The site on this methylated-DNA--[protein]-cysteine S-methyltransferase, from the Parcubacteria group, poses a mixed chemical problem. Its helices expose nonpolar patches among lysines and arginines, while a nearby strand carries glutamates. A binder has to cover the greasy parts without stranding charged or hydrogen-bonding groups away from water.

Target sequence: MEKEISFTERVQHLVRKIPSGETRSYKEVAIAAGSPGAARAVGTIMRNNYIPDIPCHRVVRSDGNVGGYNRGGTSRKEELLKKEGVDI

Starting minibinder, 94 residues: QIRGTLLRMKFFLSEETGDIARIRVIFRTVDGEERVLDAELLSITVEPKGKYVIETIRFKNGAVARIRMPNPGENAPPPPDLNRASGYPIEIDQ

Modelled complex:
């Protein structure tokens, strides 16, 4: 029996798979989840996420701006990414 | 290589791992025939190419689907149906 998953579930599963030291843009995640143009919706999902094993800090803006983070703001997000070896 | 237009994609979880394990790609060939590519997922990549992005879906059976989409802005309004991606050129290699 087939069970199609929701956009929110697709985003969560795709973000969970981003390795430490890598990032994806909100736009890239939206496209990979099958809904091009839904980058703002990805951002909302990330801002509302408190599930610990989903690395929301690894999702960033495609224009080079790191963006916000619900667990300590932009400064904390940058700190986590630098610790993971991301060149900011 | 088969060329066409994307009609819909459906995503399915593995009951064993809970990960996205299979994607069903529904598309229309240039002849107007509806076709389905439905197989276990190997990887998804997204590459910006100027005004376009290319989504490449690789399947464990060796098939590859490439979907060309306009490069949307980060602040673009969300589409009316978050569960559908339709109308984009698609190329299938097997």
């Amino acid at each position: 029996m087939e069970k199609e998953i929701s956009f929110t579930e697709r985003v969560q599963h795709l973000v969970r798979k981003i390795p430490s030291g890598e990032t994806r843009s909100y736009k890239e995640v939206a496209i990979a989840a099958g809904s091009p143009g839904a980058a703002r919706a990805v951002g909302t999902i990330m801002r509302n996420n408190y599930i610990p094993d989903i690395p929301c800090h690894r999702v960033v803006r495609s224009d080079g701006n790191v963006g916000g983070y619900n667990r300590g703001g932009t400064s904390r997000k940058e700190e986590l990414l630098k610790k993971e070896g991301v060149d900011i | 290589q088969i060329r066409g237009t994307l009609l819909r994609m459906k995503f399915f979880l593995s009951e064993e791992t809970g990960d996205i394990a299979r994607i069903r790609v529904i598309f229309r060939t240039v002849d107007g025939e509806e076709r389905v590519l439905d197989a276990e997922l190997l990887s998804i990549t997204v590459e910006p190419k100027g005004k376009y992005v290319i989504e490449t879906i690789r399947f464990k059976n060796g098939a590859v689907a490439r979907i060309r989409m306009p490069n949307p802005g980060e602040n673009a309004p969300p589409p009316p149906d978050l569960n559908r991606a339709s109308g984009y050129p698609i190329e299938i290699d097997q």

All structures and effects here come from computation, and none from experiment. Each mutant is made from, and compared with, the best design so far, which I call the parent sequence.

## Mutant 1: A76G

The binder's loop residue Ala76 only grazes the target's Gly37 and Arg40. In silico, A76G should sharply lower affinity. The mutant cannot be placed reliably on the target. Such light contacts hardly explain this, though glycine may make the loop too flexible.

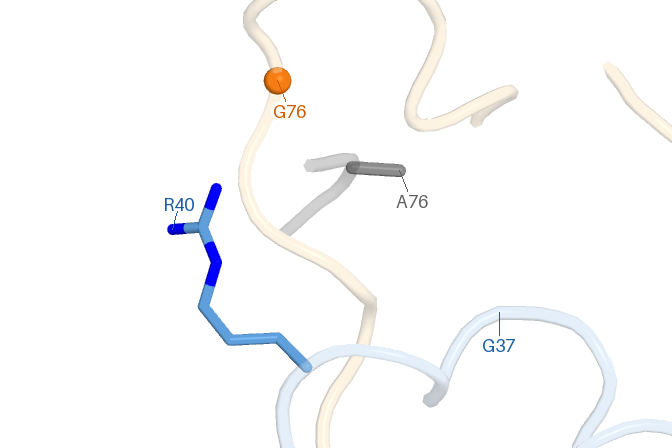
A76G near target Gly37 and Arg40, with the old side chain gray, the new one orange and target residues blue. Throughout, dashed lines are the polar contacts of just the one model drawn; a bond that most other predictions lack is treated as absent in the text.

## Mutant 2: I44V, E74N and N83D

Binder Ile44, on strand 4, rests on target Ala32. In the loop, Glu74 lies against target Lys27 and hydrogen-bonds to Ser62, while Asn83 bonds to target Arg10 and the Phe7 backbone. Introducing I44V, E74N and N83D is predicted to decrease affinity. No trustworthy complex emerges, and the blame cannot be assigned to any one mutation.

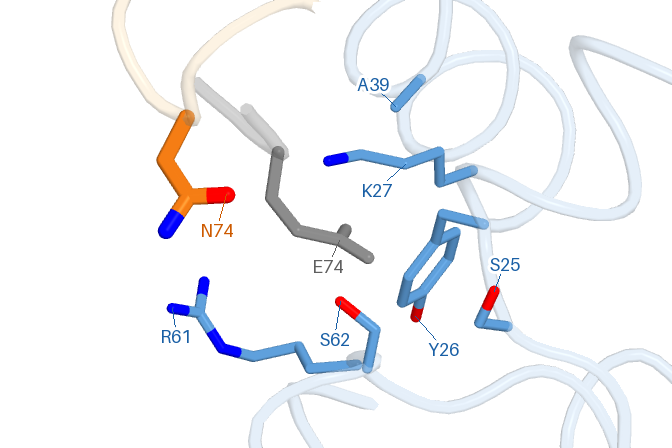
E74N with target Tyr26, Lys27, Arg61 and Ser62.

## Mutant 3: V46W

Val46, on binder strand 4, sits against the target's helical Glu28, Ile31 and Ala32. The predicted outcome of V46W is a loss of binding. Tryptophan keeps Glu28 and Ala32 and reaches target Arg24, but both it and binder Met69 lose Ile31, and binder Pro72 leaves target Lys27. The indole is probably too bulky to preserve the surrounding fit.

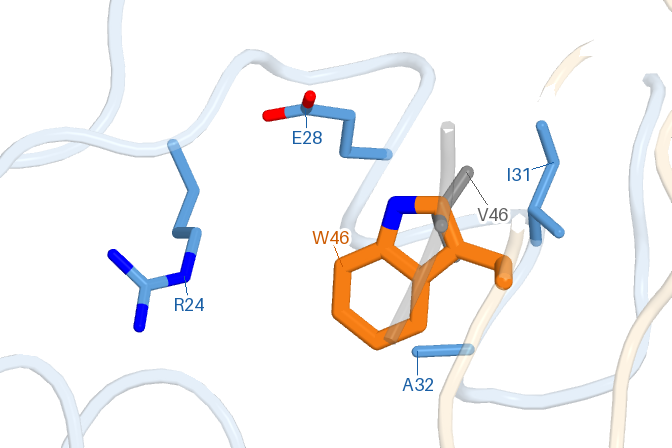
V46W with target Arg24, Glu28, Ile31 and Ala32.

## Mutant 4: M9R

Met9, on binder strand 1, has only glancing contact with target Glu4 and Gly34. By computation, M9R should lower affinity. There is no dependable bound structure to explain why, but a charge may be poorly tolerated in place of this nonpolar side chain.

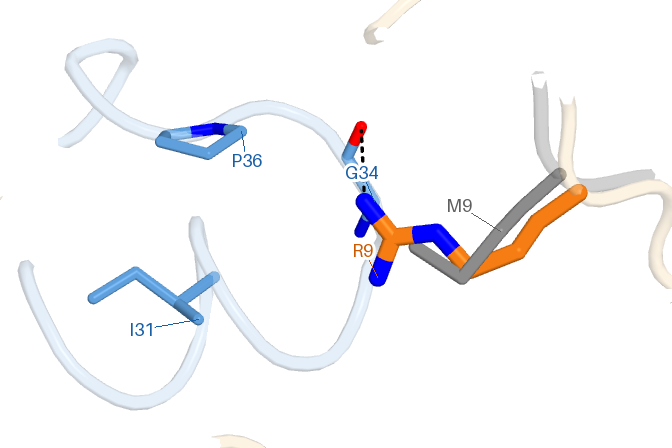
M9R with target Ile31, Gly34 and Pro36.

## Mutant 5: Y88F

Tyr88, on binder strand 7, leans on target Pro36. Introducing Y88F leaves predicted affinity about unchanged. Phenylalanine only skims the proline, which suggests that neither the hydroxyl nor snug packing here matters much. The starting design remains the parent sequence.

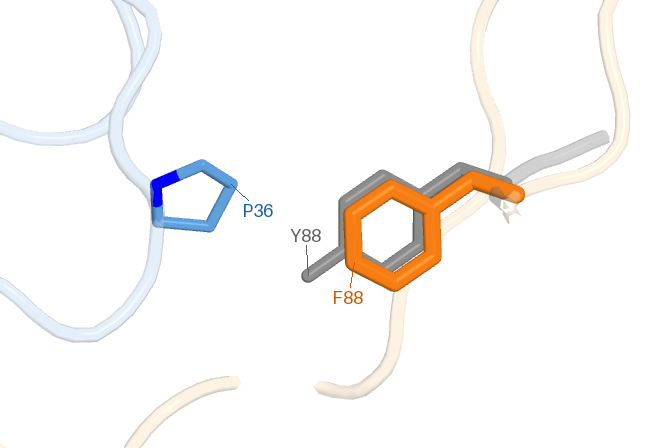
Y88F beside target Pro36.

## Mutant 6: E74D

Binder Glu74 touches target Lys27 and hydrogen-bonds to both the backbone and side chain of Ser62. The computed outcome of E74D is no real change in binding, and it is not kept. Aspartate retains the side-chain bond to Ser62 and forms a salt bridge with Lys27, but sits near the like charge of target Asp63. The gains and costs may cancel.

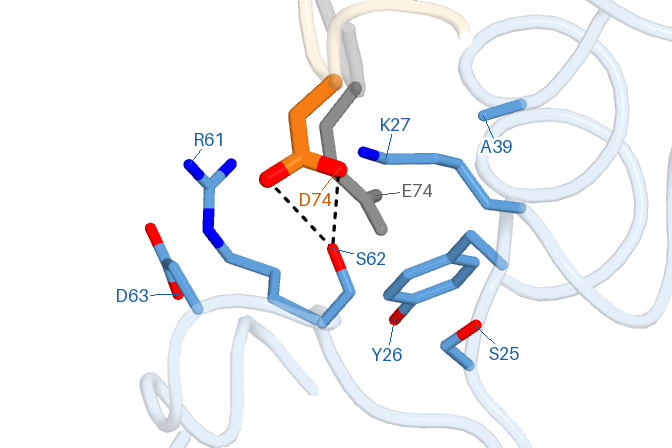
E74D with target Lys27, Ser62, Asp63 and their neighbours.

## Mutant 7: P72D

The binder's loop residue Pro72 contacts target Lys27 and Gly37, and its backbone hydrogen-bonds to that lysine. In silico, P72D should raise affinity, so it enters the parent sequence. Aspartate forms a salt bridge with Lys27, a plausible source of the gain.

The other end of the interface shifts too. Binder Leu13 and Glu15 pair backbone to backbone with target Lys3 and Met1, respectively, while the losses include binder Arg8's salt bridge to target Glu4.

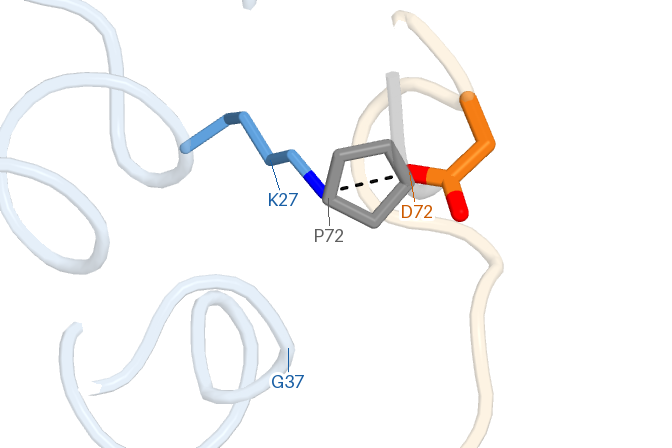
P72D with target Lys27 and Gly37.

## Mutant 8: G18N

Gly18, on binder strand 2, hydrogen-bonds through its backbone to target His13. Introducing G18N greatly increases predicted affinity, and the mutation is carried forward. Asparagine makes the same bond, while binder Glu15 settles against target Met1 and binder Glu74 loses a bond to target Ser62. These contacts do not explain so large a gain. Replacing glycine may steady the backbone.

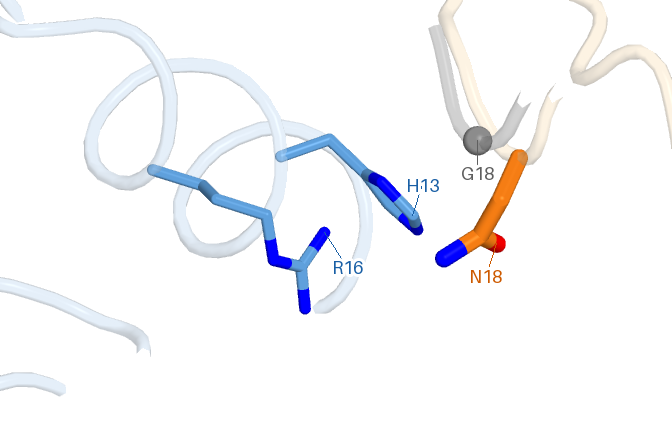
G18N with target His13 and Arg16.

## Mutant 9: K10E, D72E and P78A

Binder Lys10, on strand 1, lies against target Glu4. In the loop, Asp72 pairs with target Lys27, and Pro78 brushes target Gly37 and Arg40. The expected outcome of K10E, D72E and P78A together is no real change in binding, so the parent sequence stands.

Glu10 still touches Glu4 despite their like charges, Glu72 holds Lys27 by a backbone hydrogen bond in place of the salt bridge, and Ala78 grazes Gly37. Binder Asn71 and Glu74 regain bonds to target Lys27 and Ser62, respectively, possibly offsetting any costs.

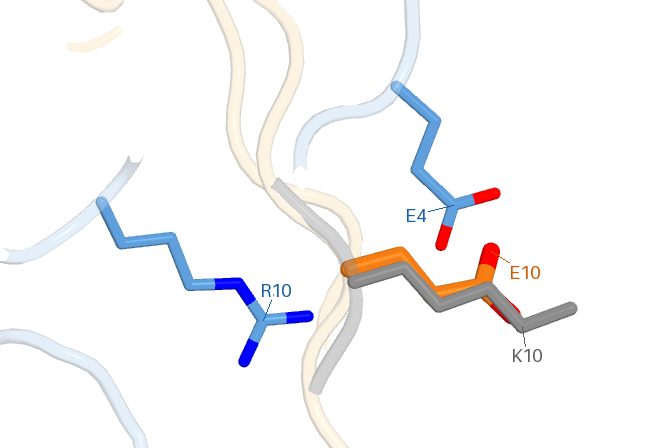
K10E with target Glu4 and Arg10.

## Mutant 10: D72P

Binder Asp72 forms a salt bridge with target Lys27, and D72P restores the starting residue. In the model, this should lower affinity substantially. Proline contacts target Lys27, Ile31 and Gly37 and bonds to the lysine through its backbone, but the salt bridge is gone. In this parent sequence, a negative charge near Lys27 seems worth more than the added packing.

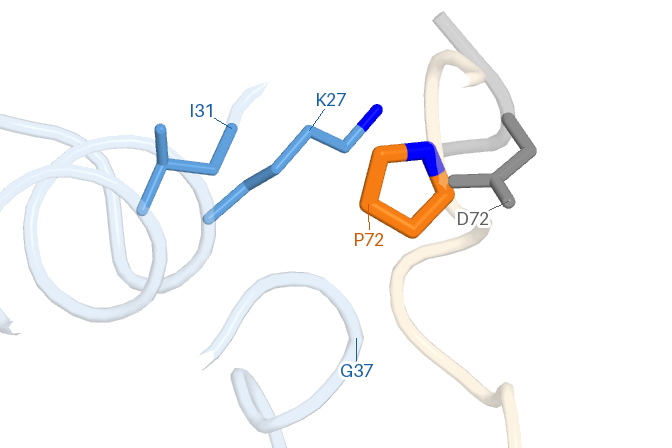
D72P with target Lys27, Ile31 and Gly37.

## Mutant 11: A21S

Ala21, on binder strand 2, scarcely reaches target Glu2. Introducing A21S is predicted to leave affinity essentially unchanged, and alanine stays. Serine does hydrogen-bond to Glu2, but that bond probably just replaces ones both groups would make with water.

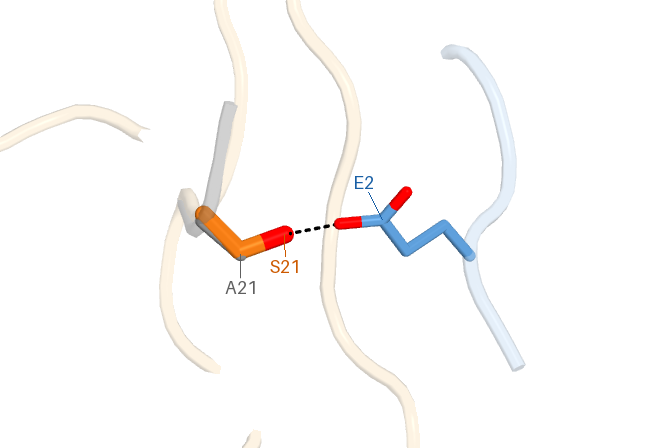
A21S beside target Glu2.

## Mutant 12: I20S

Ile20, also on binder strand 2, nestles among target Ile5, His13 and Leu14. The predicted outcome of I20S is a large loss of binding. No convincing bound arrangement is found. A small polar serine presumably cannot cover this largely hydrophobic patch.

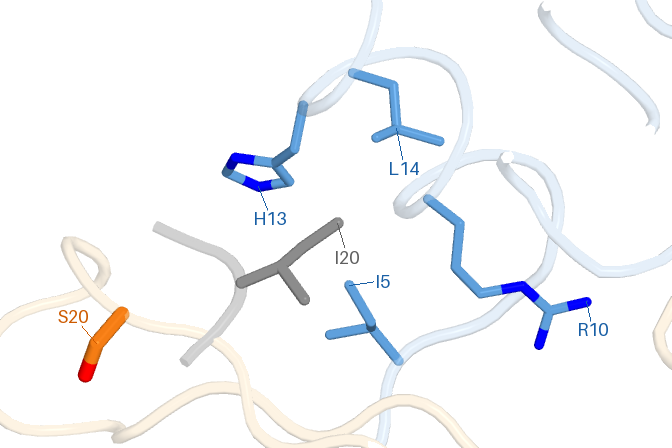
I20S laid onto the earlier design's pose, with target Ile5, Arg10, His13 and Leu14.

## Mutant 13: R84A

The binder's loop residue Arg84 makes marginal contact with target Gly34 and Ser35. In silico, R84A should not appreciably alter affinity, and it is not retained. Alanine makes the same faint contacts, though binder Leu82 loses target Ala41. The arginine side chain appears to contribute little.

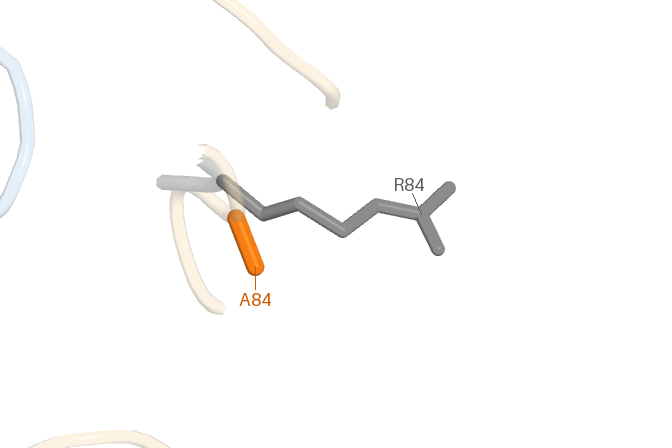
R84A, with no target residue close enough to be drawn.

## Mutant 14: N83D

In the current parent sequence, binder Asn83 hydrogen-bonds to target Arg10. Introducing N83D leaves computed affinity about where it is, so asparagine stays. Aspartate makes a salt bridge with Arg10, but the cost of desolvating the charges may absorb the benefit. This hints that mutant 2 suffers from I44V, E74N or the combination, although its background differs.

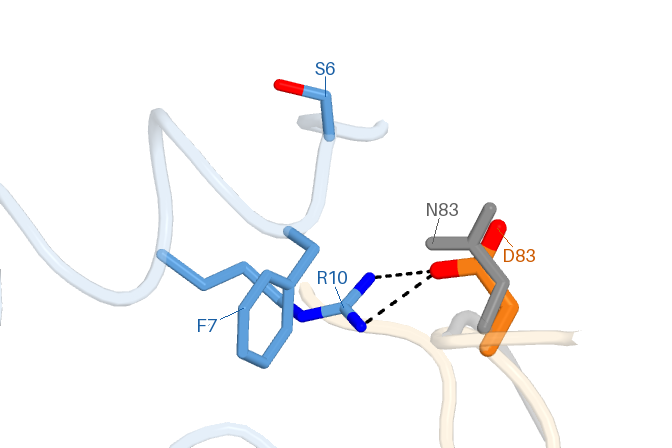
N83D with target Ser6, Phe7 and Arg10.

## Mutant 15: V53A

Val53, on binder strand 5, presses on target Ile31. The modelled outcome of V53A is a gain in binding, making this the new parent sequence. Alanine hardly reaches Ile31, but binder Pro70 now meets target Pro36, binder Asn71 bonds to target Lys27, and the binder's Met9 backbone bonds to target Arg10. Among the losses is the salt bridge from binder Asp72 to Lys27. The smaller side chain may let the sheet settle differently against the target.

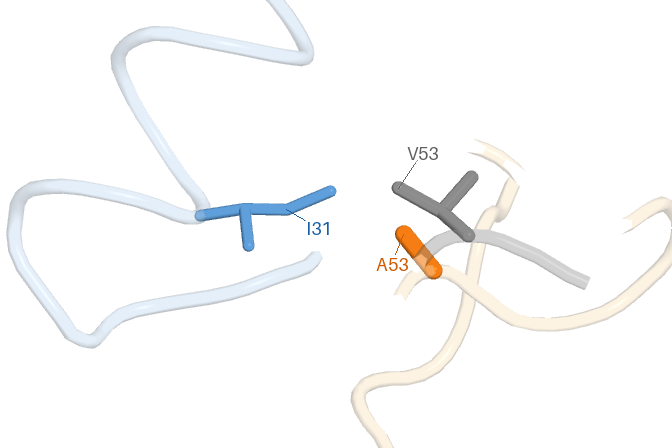
V53A beside target Ile31.

## Mutant 16: R8N, E55L and D72P

Binder Arg8, on strand 1, now has no consistent target contact. Glu55, on strand 5, rests on target Ile31, and Asp72 bonds through its backbone to target Lys27. By computation, R8N, E55L and D72P together should raise affinity, and all three are kept.

Asn8 also lacks a lasting partner, Leu55 lightly touches target Ile31 and Ala32, and Pro72 sits against target Gly37. Leucine may suit the nonpolar surroundings better than glutamate, and proline may cost less than in mutant 10 because the salt bridge is already gone. No single mutation can be credited.

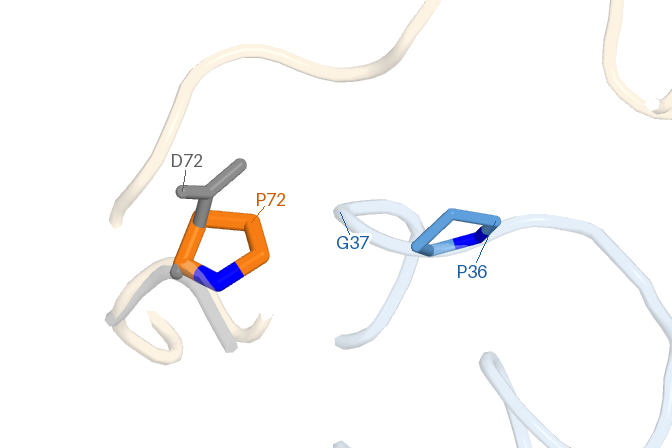
D72P with target Pro36 and Gly37.

## What the predictions favor

Mutant 16 is the best design overall, with far better predicted binding than the start. Its net changes are R8N, G18N, V53A and E55L.

Final sequence: QIRGTLLNMKFFLSEETNDIARIRVIFRTVDGEERVLDAELLSITVEPKGKYAILTIRFKNGAVARIRMPNPGENAPPPPDLNRASGYPIEIDQ

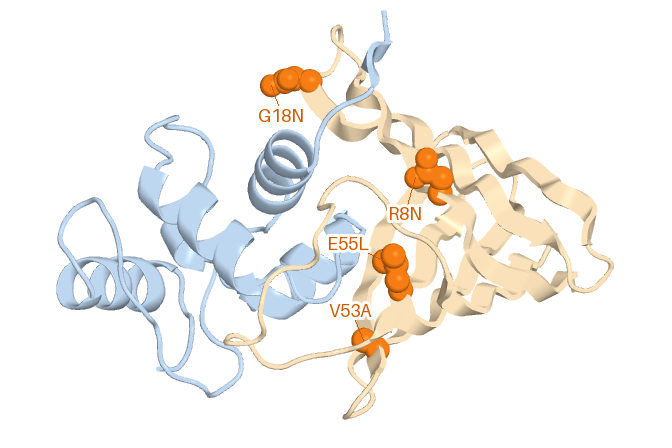
The whole final complex, with the target pale blue, the binder pale orange and side chains that differ from the start as orange spheres.

The predictions favor backbone pairing supported by nonpolar side chains. Binder Phe11, Leu13 and Glu15 pair with target Ile5, Lys3 and Met1, respectively. Beside them, position 20 calls for a hydrophobic residue such as isoleucine, and asparagine is strongly preferred to glycine at 18.

Around target Ile31 and Ala32, fit seems to matter more than bulk. The favored binder has Ile44, Val46 and Met69, a small alanine at 53, and a leucine at 55 that is tested only alongside other mutations. Target Lys27 has a polar partner in each improved design: an acid at binder position 72 helps while Val53 is present, whereas the final design uses Asn71, with Glu74 reaching target Ser62.

The predictions argue against serine at binder position 20, glycine at 76, tryptophan at 46 and arginine at 9. They show little return from adding a hydrogen bond at 21 or a salt bridge at 74 or 83, and they favor rechecking position 72 whenever the packing around it changes.